Nanobody variants against a Peptidase S24/S26A/S26B/S26C domain-containing protein

Target sequence: MRLQLPLFAVAVHGPSMAPTLRTGDALVVHRTRRVRTGDVVVATFRSRPGLLVVKRALREQDGGWWIQGDNEFVTDDSRAFGVADVLGRVVFRYWPRPGKLG

Starting nanobody, numbered sequentially along the chain: QLQLVESGGGLVQAGGSMRLSCAASGSIIWAVMGWHRQAPGKQRELVAAIFGEVAHYDDSVKGRFTISRDNTKNTVYLQMNSLKVEDTAVYYCARWDVYPDGLRLYWGQGTQVTVSS

Co-folded model of the target and the binder:
Amino acid sequence: MRLQLPLFAVAVHGPSMAPTLRTGDALVVHRTRRVRTGDVVVATFRSRPGLLVVKRALREQDGGWWIQGDNEFVTDDSRAFGVADVLGRVVFRYWPRPGKLG
Amino acid sequence: QLQLVESGGGLVQAGGSMRLSCAASGSIIWAVMGWHRQAPGKQRELVAAIFGEVAHYDDSVKGRFTISRDNTKNTVYLQMNSLKVEDTAVYYCARWDVYPDGLRLYWGQGTQVTVSS
Repeated sequence: MRLQLPLFAVAVHGPSMAPTLRTGDALVVHRTRRVRTGDVVVATFRSRPGLLVVKRALREQDGGWWIQGDNEFVTDDSRAFGVADVLGRVVFRYWPRPGKLG
Repeated sequence: QLQLVESGGGLVQAGGSMRLSCAASGSIIWAVMGWHRQAPGKQRELVAAIFGEVAHYDDSVKGRFTISRDNTKNTVYLQMNSLKVEDTAVYYCARWDVYPDGLRLYWGQGTQVTVSS
């Protein structure tokens, strides 16, 4: 019997993860705080509680993560807001084109 | 080994309705389920997908097709209303599972839907 993971769905909004993810992409997220450098994560900035974001985890910092968007022209991530707390790891885009993330 | 079995296809007149079923041999609770179709000479295309209670549809079927799931029966459905000749295709059930070691994609064998004018 295979282990099945606690998963939830999120939708991408905004350009910060282009070209990896685009507005309207539907994602499956594994609910976990255990992530690695390079993972795409769902997180909330400590300075902006209540706001969920999708960004790439770059490094562990202060018991949380420094996270940044893949779009080099959009800097509304840890560069502006500081350390984030991870809620989950994005595993899979299932809409509009199913596939693993880059 | 996981199995997906489609049923419910056949011949239907344009404007008619048909419901496809996809029975899975294991739980679908944490799976992404979808329906693809492949018309003759065309590439297989995603028509609808569902995860949990969230459904998505290709623009060509939106408002006419409804994807749904019954977790107690491990079955996914595609209700197809107002069928058009252009909906003629082999319809495939697809399932994506997330495991600690990666993603798994499973396909059913397909069921033919033929819409006559």

Nothing here has been made or assayed; all structures and binding outcomes are computed predictions.

Problem 1. The binder's CDR2 residue His56 touches target Ala26, Tyr94 and Trp95, and hydrogen-bonds to Tyr94. What does H56I do?

Solution. The calculation disfavors it and gives no reliable pose. Isoleucine probably cannot stand in for a flat, polar ring here.

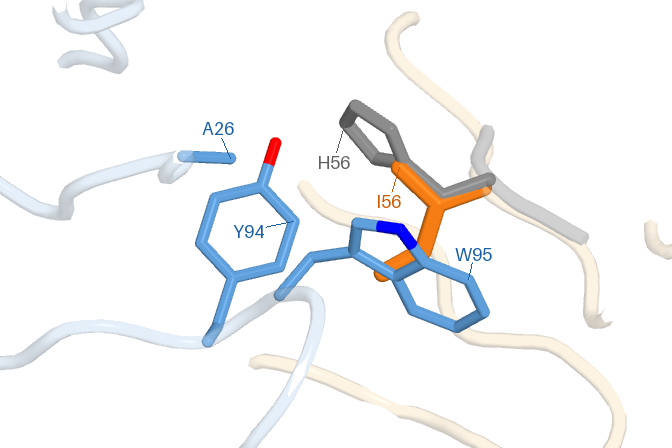
H56I on the earlier pose near target Ala26, Tyr94 and Trp95, with the old side chain gray, the new orange and target residues blue. In every panel, a dashed line is a polar contact in that particular model; the text follows the consensus of the predictions, so the two can differ.

Problem 2. In the binder, Trp30 (CDR1) lies against target Gln4, Pro6 and Leu7, Leu103 (CDR3) meets target Phe92 and Lys100, and Arg104 (CDR3) has no steady partner. How do W30Y, L103A and R104I fare together?

Solution. They are disfavored, and the binder cannot be placed with confidence. Smaller side chains at 30 and 103 may cost packing, but no single replacement can be blamed.

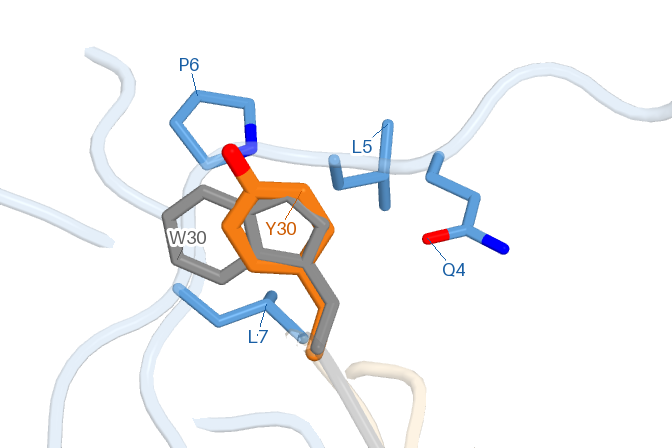
W30Y on the earlier pose, with target Gln4, Leu5, Pro6 and Leu7.

Problem 3. Ala49 in CDR2 rests on target Trp95. What follows from A49M?

Solution. The calculation is indifferent, so the start remains the incumbent. Methionine also reaches target Tyr94 and Pro98, while binder Pro100 leaves target Leu3. The added contacts bring no net advantage.

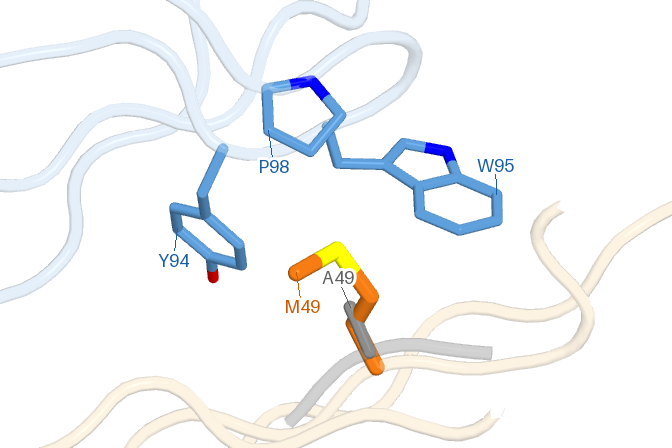
A49M with target Tyr94, Trp95 and Pro98.

Problem 4. Arg95 in CDR3 makes no lasting target contact. Does R95Q matter?

Solution. It is neither favored nor disfavored, and is not kept. Glutamine finds no partner either, which may explain the tie, although binder Pro100 again leaves target Leu3.

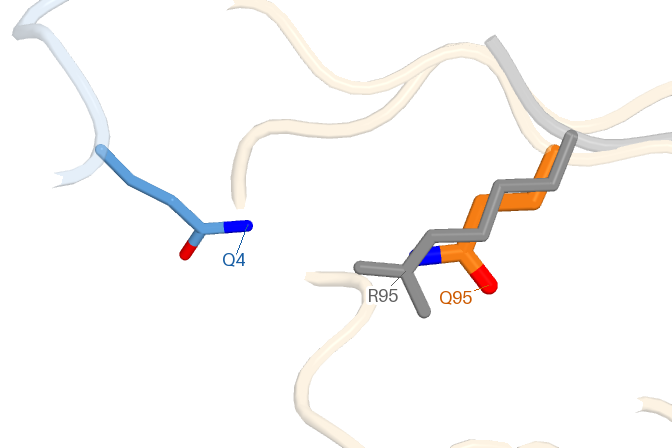
R95Q with target Gln4.

Problem 5. Phe51 in CDR2 covers target Leu7, Phe8, Ala9, Val28 and Tyr94. Binder His56 hydrogen-bonds to that tyrosine, and Tyr99 in CDR3 touches target Arg2. What comes of F51V, H56L and Y99E?

Solution. The set is strongly disfavored, with no dependable pose. Removing both CDR2 rings from a largely hydrophobic patch is a plausible cause, though the glutamate may contribute.

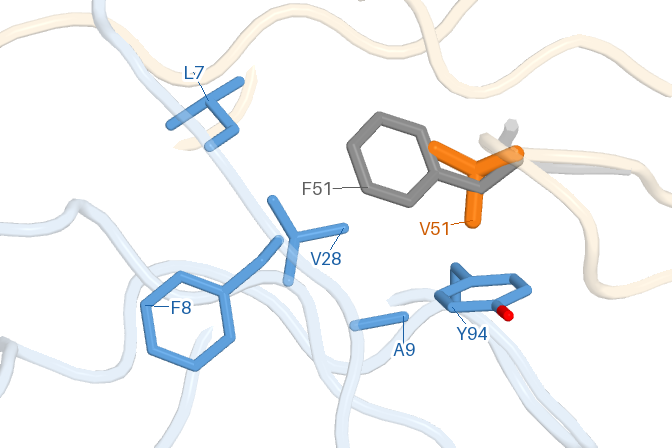
F51V on the earlier pose, with target Leu7, Phe8, Ala9, Val28 and Tyr94.

Problem 6. Gly102 in CDR3 has no steady contact with the target. How does G102S compare?

Solution. Strongly favored by the calculation, it becomes the incumbent. Serine only grazes target Lys100, and binder Pro100 loses target Leu3, so contacts do not explain the gain. Being less flexible than glycine, serine may steady the loop.

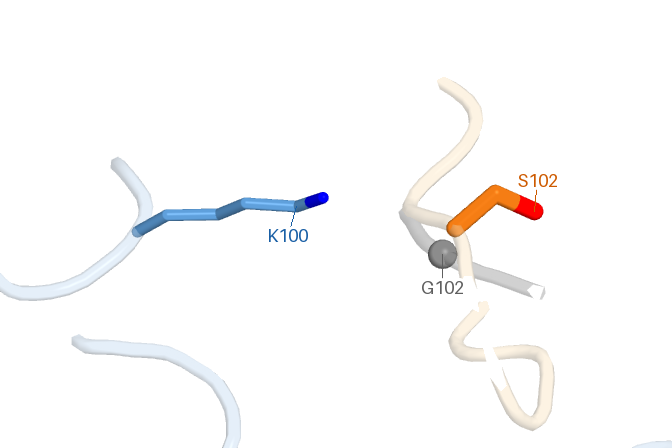
G102S with target Lys100.

Problem 7. Binder Arg104 now sits near target Arg2, another positive charge. What is the effect of R104K?

Solution. The prediction hardly moves, and the incumbent stays. Lysine has no steady target contact but is still positive, so any relief from repulsion may be small.

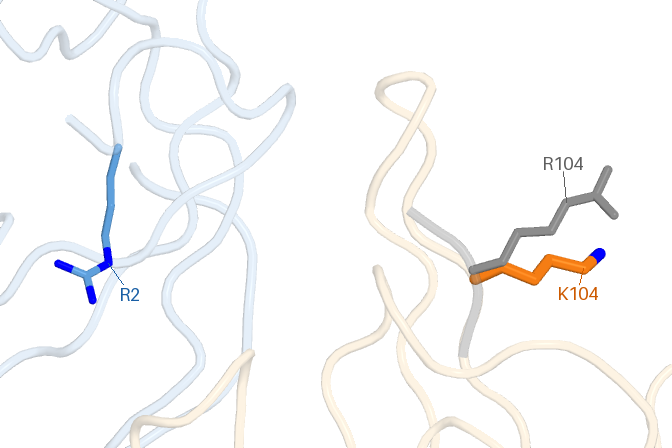
R104K with target Arg2.

Problem 8. The incumbent's Trp30 leans on target Pro6 and Leu7. What happens with W30G?

Solution. This replacement is disfavored. Glycine merely brushes target Gln4 and Leu7, suggesting that the ring supplies useful packing in this particular design.

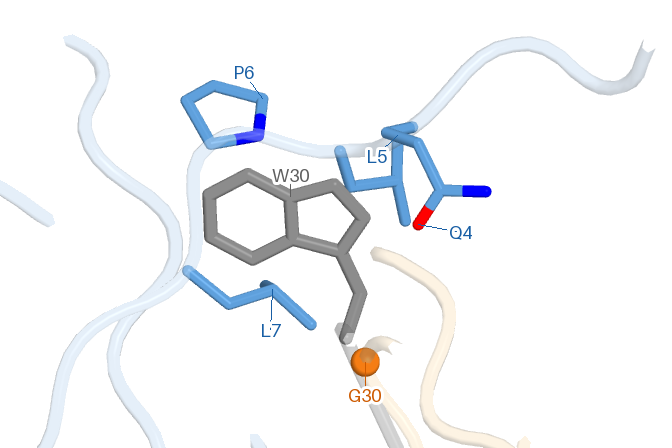
W30G with target Gln4, Leu5, Pro6 and Leu7.

Problem 9. Ala31 in CDR1 has no steady partner, binder Leu103 touches target Phe92, and binder Arg104 is near target Arg2. How do A31S, L103F and R104K fare?

Solution. The calculation favors them, and all three carry forward. Phe103 spans target Phe92, Gly99 and Lys100, and binder Pro100 gains a backbone hydrogen bond to Lys100. Neither Ser31 nor Lys104 holds a contact, so the new ring is a likely contributor, though this round does not isolate it.

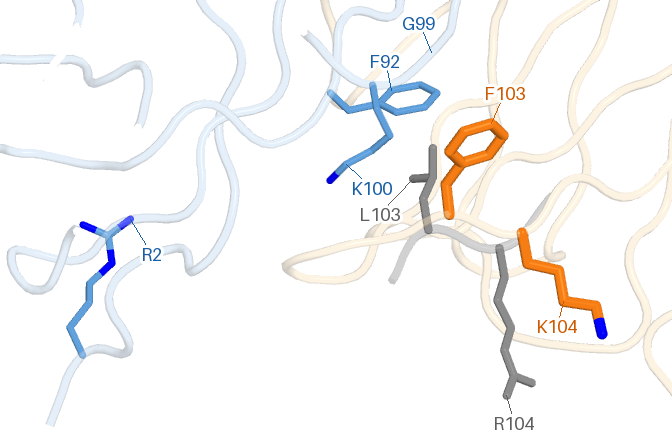
L103F and R104K with target Arg2, Phe92, Gly99 and Lys100.

Problem 10. Asp58 in CDR2 just reaches target Trp95. What does D58F do?

Solution. It is disfavored. Phenylalanine makes equally faint contact, and binder Pro100 loses its hydrogen bond to target Lys100. A large hydrophobic group may be left poorly buried here.

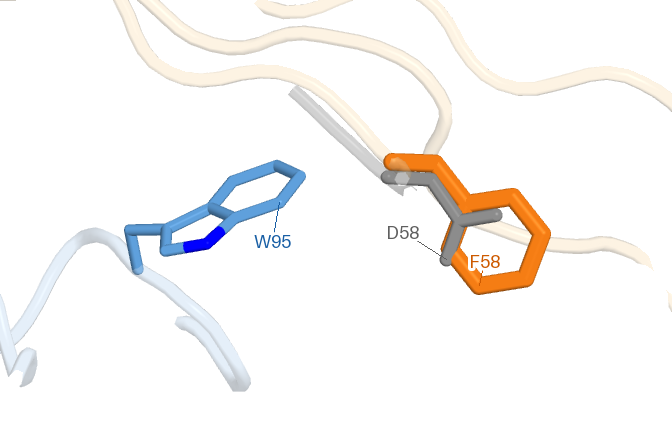
D58F with target Trp95.

Problem 11. Trp96 in CDR3 presses against target Phe92 and Pro98. How is W96L judged?

Solution. The calculation strongly disfavors it. Leucine keeps Phe92 but not Pro98. Among other shifts, binder Val32 leaves target Phe92, and binder Val54 loses a backbone hydrogen bond to target Tyr94 as binder His56 gains a bond to that residue. The broad indole probably supports the surrounding fit.

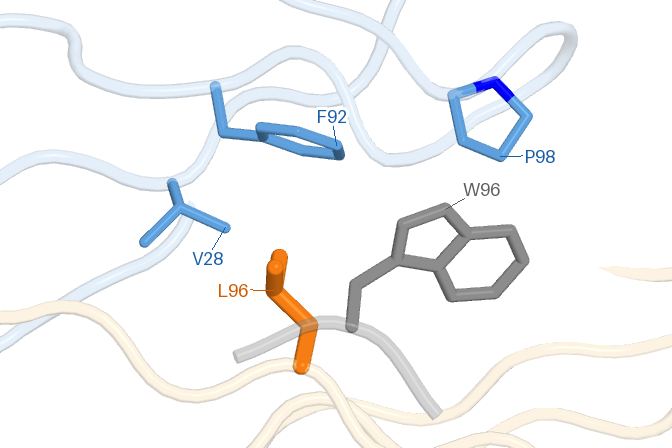
W96L with target Val28, Phe92 and Pro98.

Problem 12. Binder Phe51 covers the patch around target Leu7 and Val28, Tyr57 in CDR2 skims target Trp95, and Val98 in CDR3 meets target Val91 and Phe92. What about F51H, Y57N and V98P?

Solution. Together they are heavily disfavored, and the binder adopts a different pose. His51 meets target Phe92 and Tyr94, binder Pro98 also meets Tyr94, and Asn57 has no steady partner. Lost hydrophobic packing or a loop reshaped by proline could be responsible.

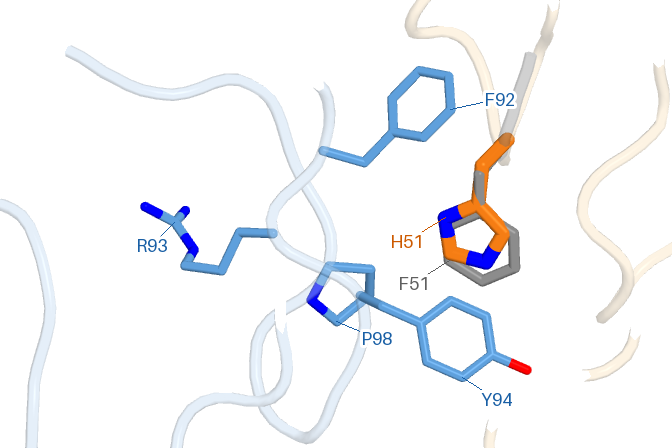
F51H with the old binder laid onto the new pose, near target Phe92, Arg93, Tyr94 and Pro98.

Problem 13. Val32 in CDR1 sits against target Phe92 and Tyr94. What results from V32Y?

Solution. The variant is strongly disfavored. Tyrosine keeps both partners and adds target Pro98, but the backbone hydrogen bonds from binder Val54 and Pro100 disappear. Its bulk may push neighboring loops out of position.

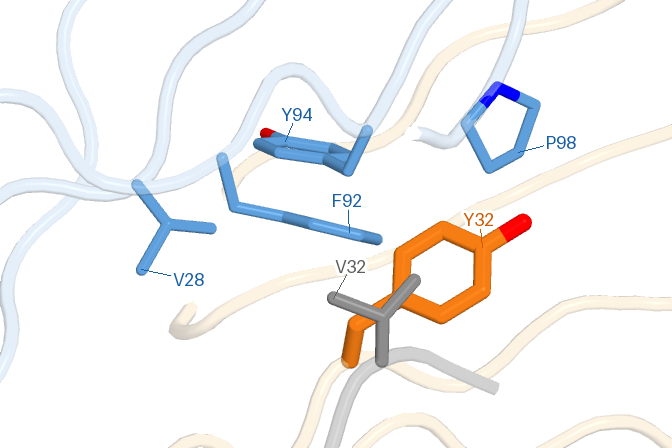
V32Y with target Val28, Phe92, Tyr94 and Pro98.

Problem 14. Binder Asp58 still makes glancing contact with target Trp95. How does D58W compare?

Solution. The calculation disfavors it. Tryptophan does settle against Trp95, so the contacts leave the result unexplained. Taken with D58F, it suggests that large aromatics suit this position poorly.

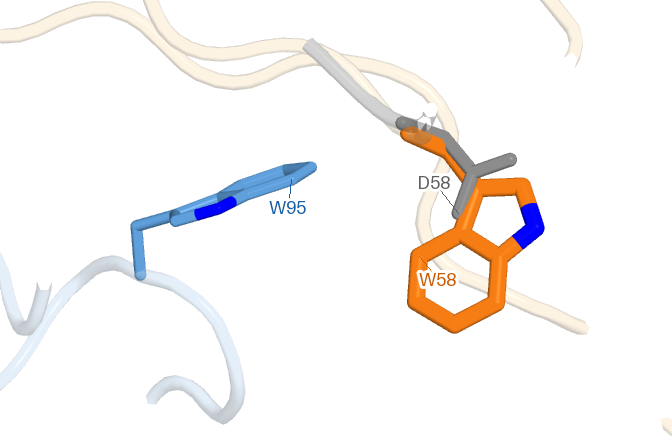
D58W with target Trp95.

Problem 15. Binder Trp30 lies along target Leu5, Pro6 and Leu7. Binder Ala49 rests on target Trp95, which binder Asp58 grazes. What do W30G, A49V and D58S do together?

Solution. The combination is favored and becomes the incumbent. Val49 contacts target Tyr94 and Trp95, while Gly30 and Ser58 touch the target only lightly. Binder Pro100 gains target Leu5, although it and Val54 lose their earlier backbone hydrogen bonds. Since W30G alone is disfavored in round 8, the accompanying replacements or the changed background probably compensate.

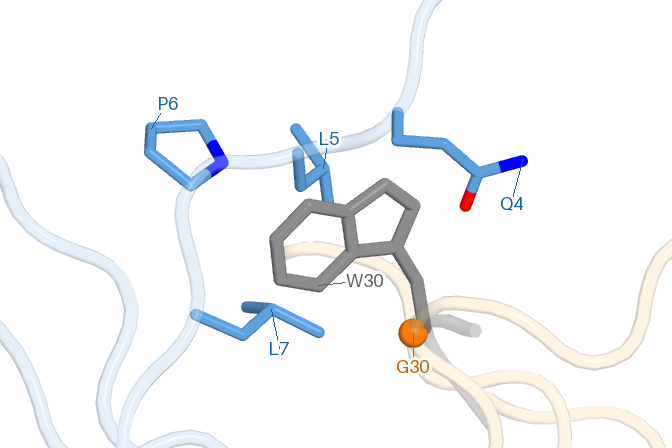
W30G with target Gln4, Leu5, Pro6 and Leu7.

Problem 16. Binder Trp96 still bridges target Phe92 and Pro98. What is the effect of W96T?

Solution. It is strongly disfavored by the calculation, and no trustworthy pose emerges. Like leucine, threonine is probably too small to span both partners.

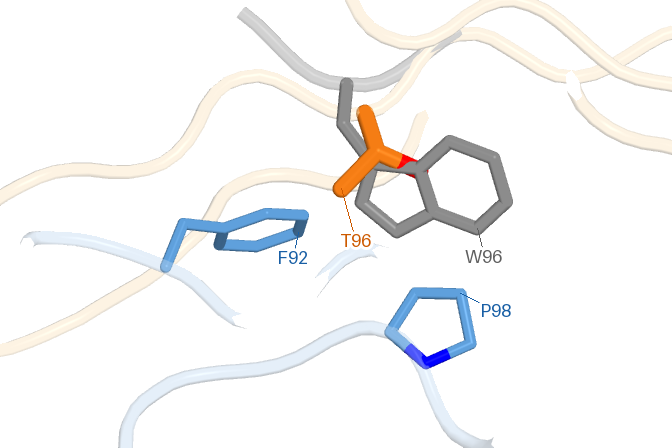
W96T on the earlier pose, with target Phe92 and Pro98.

The best design overall comes from round 15 and carries W30G, A31S, A49V, D58S, G102S, L103F and R104K. It is strongly favored over the start, and its interface is confidently predicted.

Final sequence: QLQLVESGGGLVQAGGSMRLSCAASGSIIGSVMGWHRQAPGKQRELVAVIFGEVAHYSDSVKGRFTISRDNTKNTVYLQMNSLKVEDTAVYYCARWDVYPDSFKLYWGQGTQVTVSS

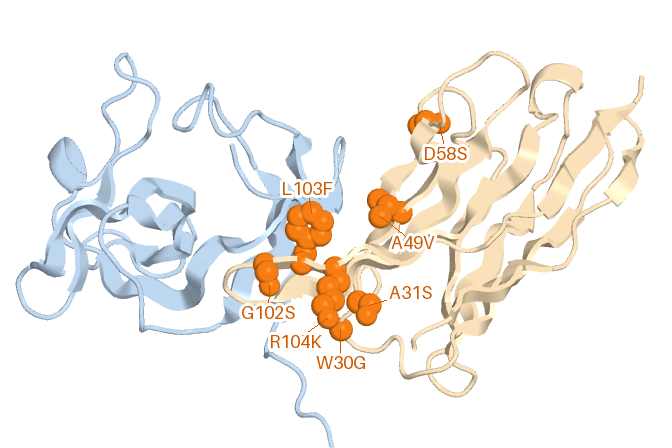
The final complex, with the target pale blue, the binder pale orange and side chains that differ from the start as orange spheres.

The predictions favor a binder that covers the target's hydrophobic strands, especially Phe92, Tyr94 and Trp95, with rings. Binder Phe51 spans the patch from target Leu7 to Tyr94, and binder His56 lies against target Ala26, Tyr94 and Trp95. Binder Trp96 and Phe103 both meet target Phe92. Single replacements support Trp96 and His56, whereas the evidence for the phenylalanines comes from combinations.

Aliphatic side chains fill in around these rings at binder Val32, Leu46, Val49 and Val98. In CDR3, serine is strongly preferred to glycine at 102, and target Arg89 forms a modelled salt bridge with binder Asp101 and a backbone hydrogen bond with binder Pro100.

The predictions argue against shrinking binder Trp96, removing the rings at 51 and 56, or placing large aromatics at 32 or 58. Extra contact alone does not ensure better predicted binding.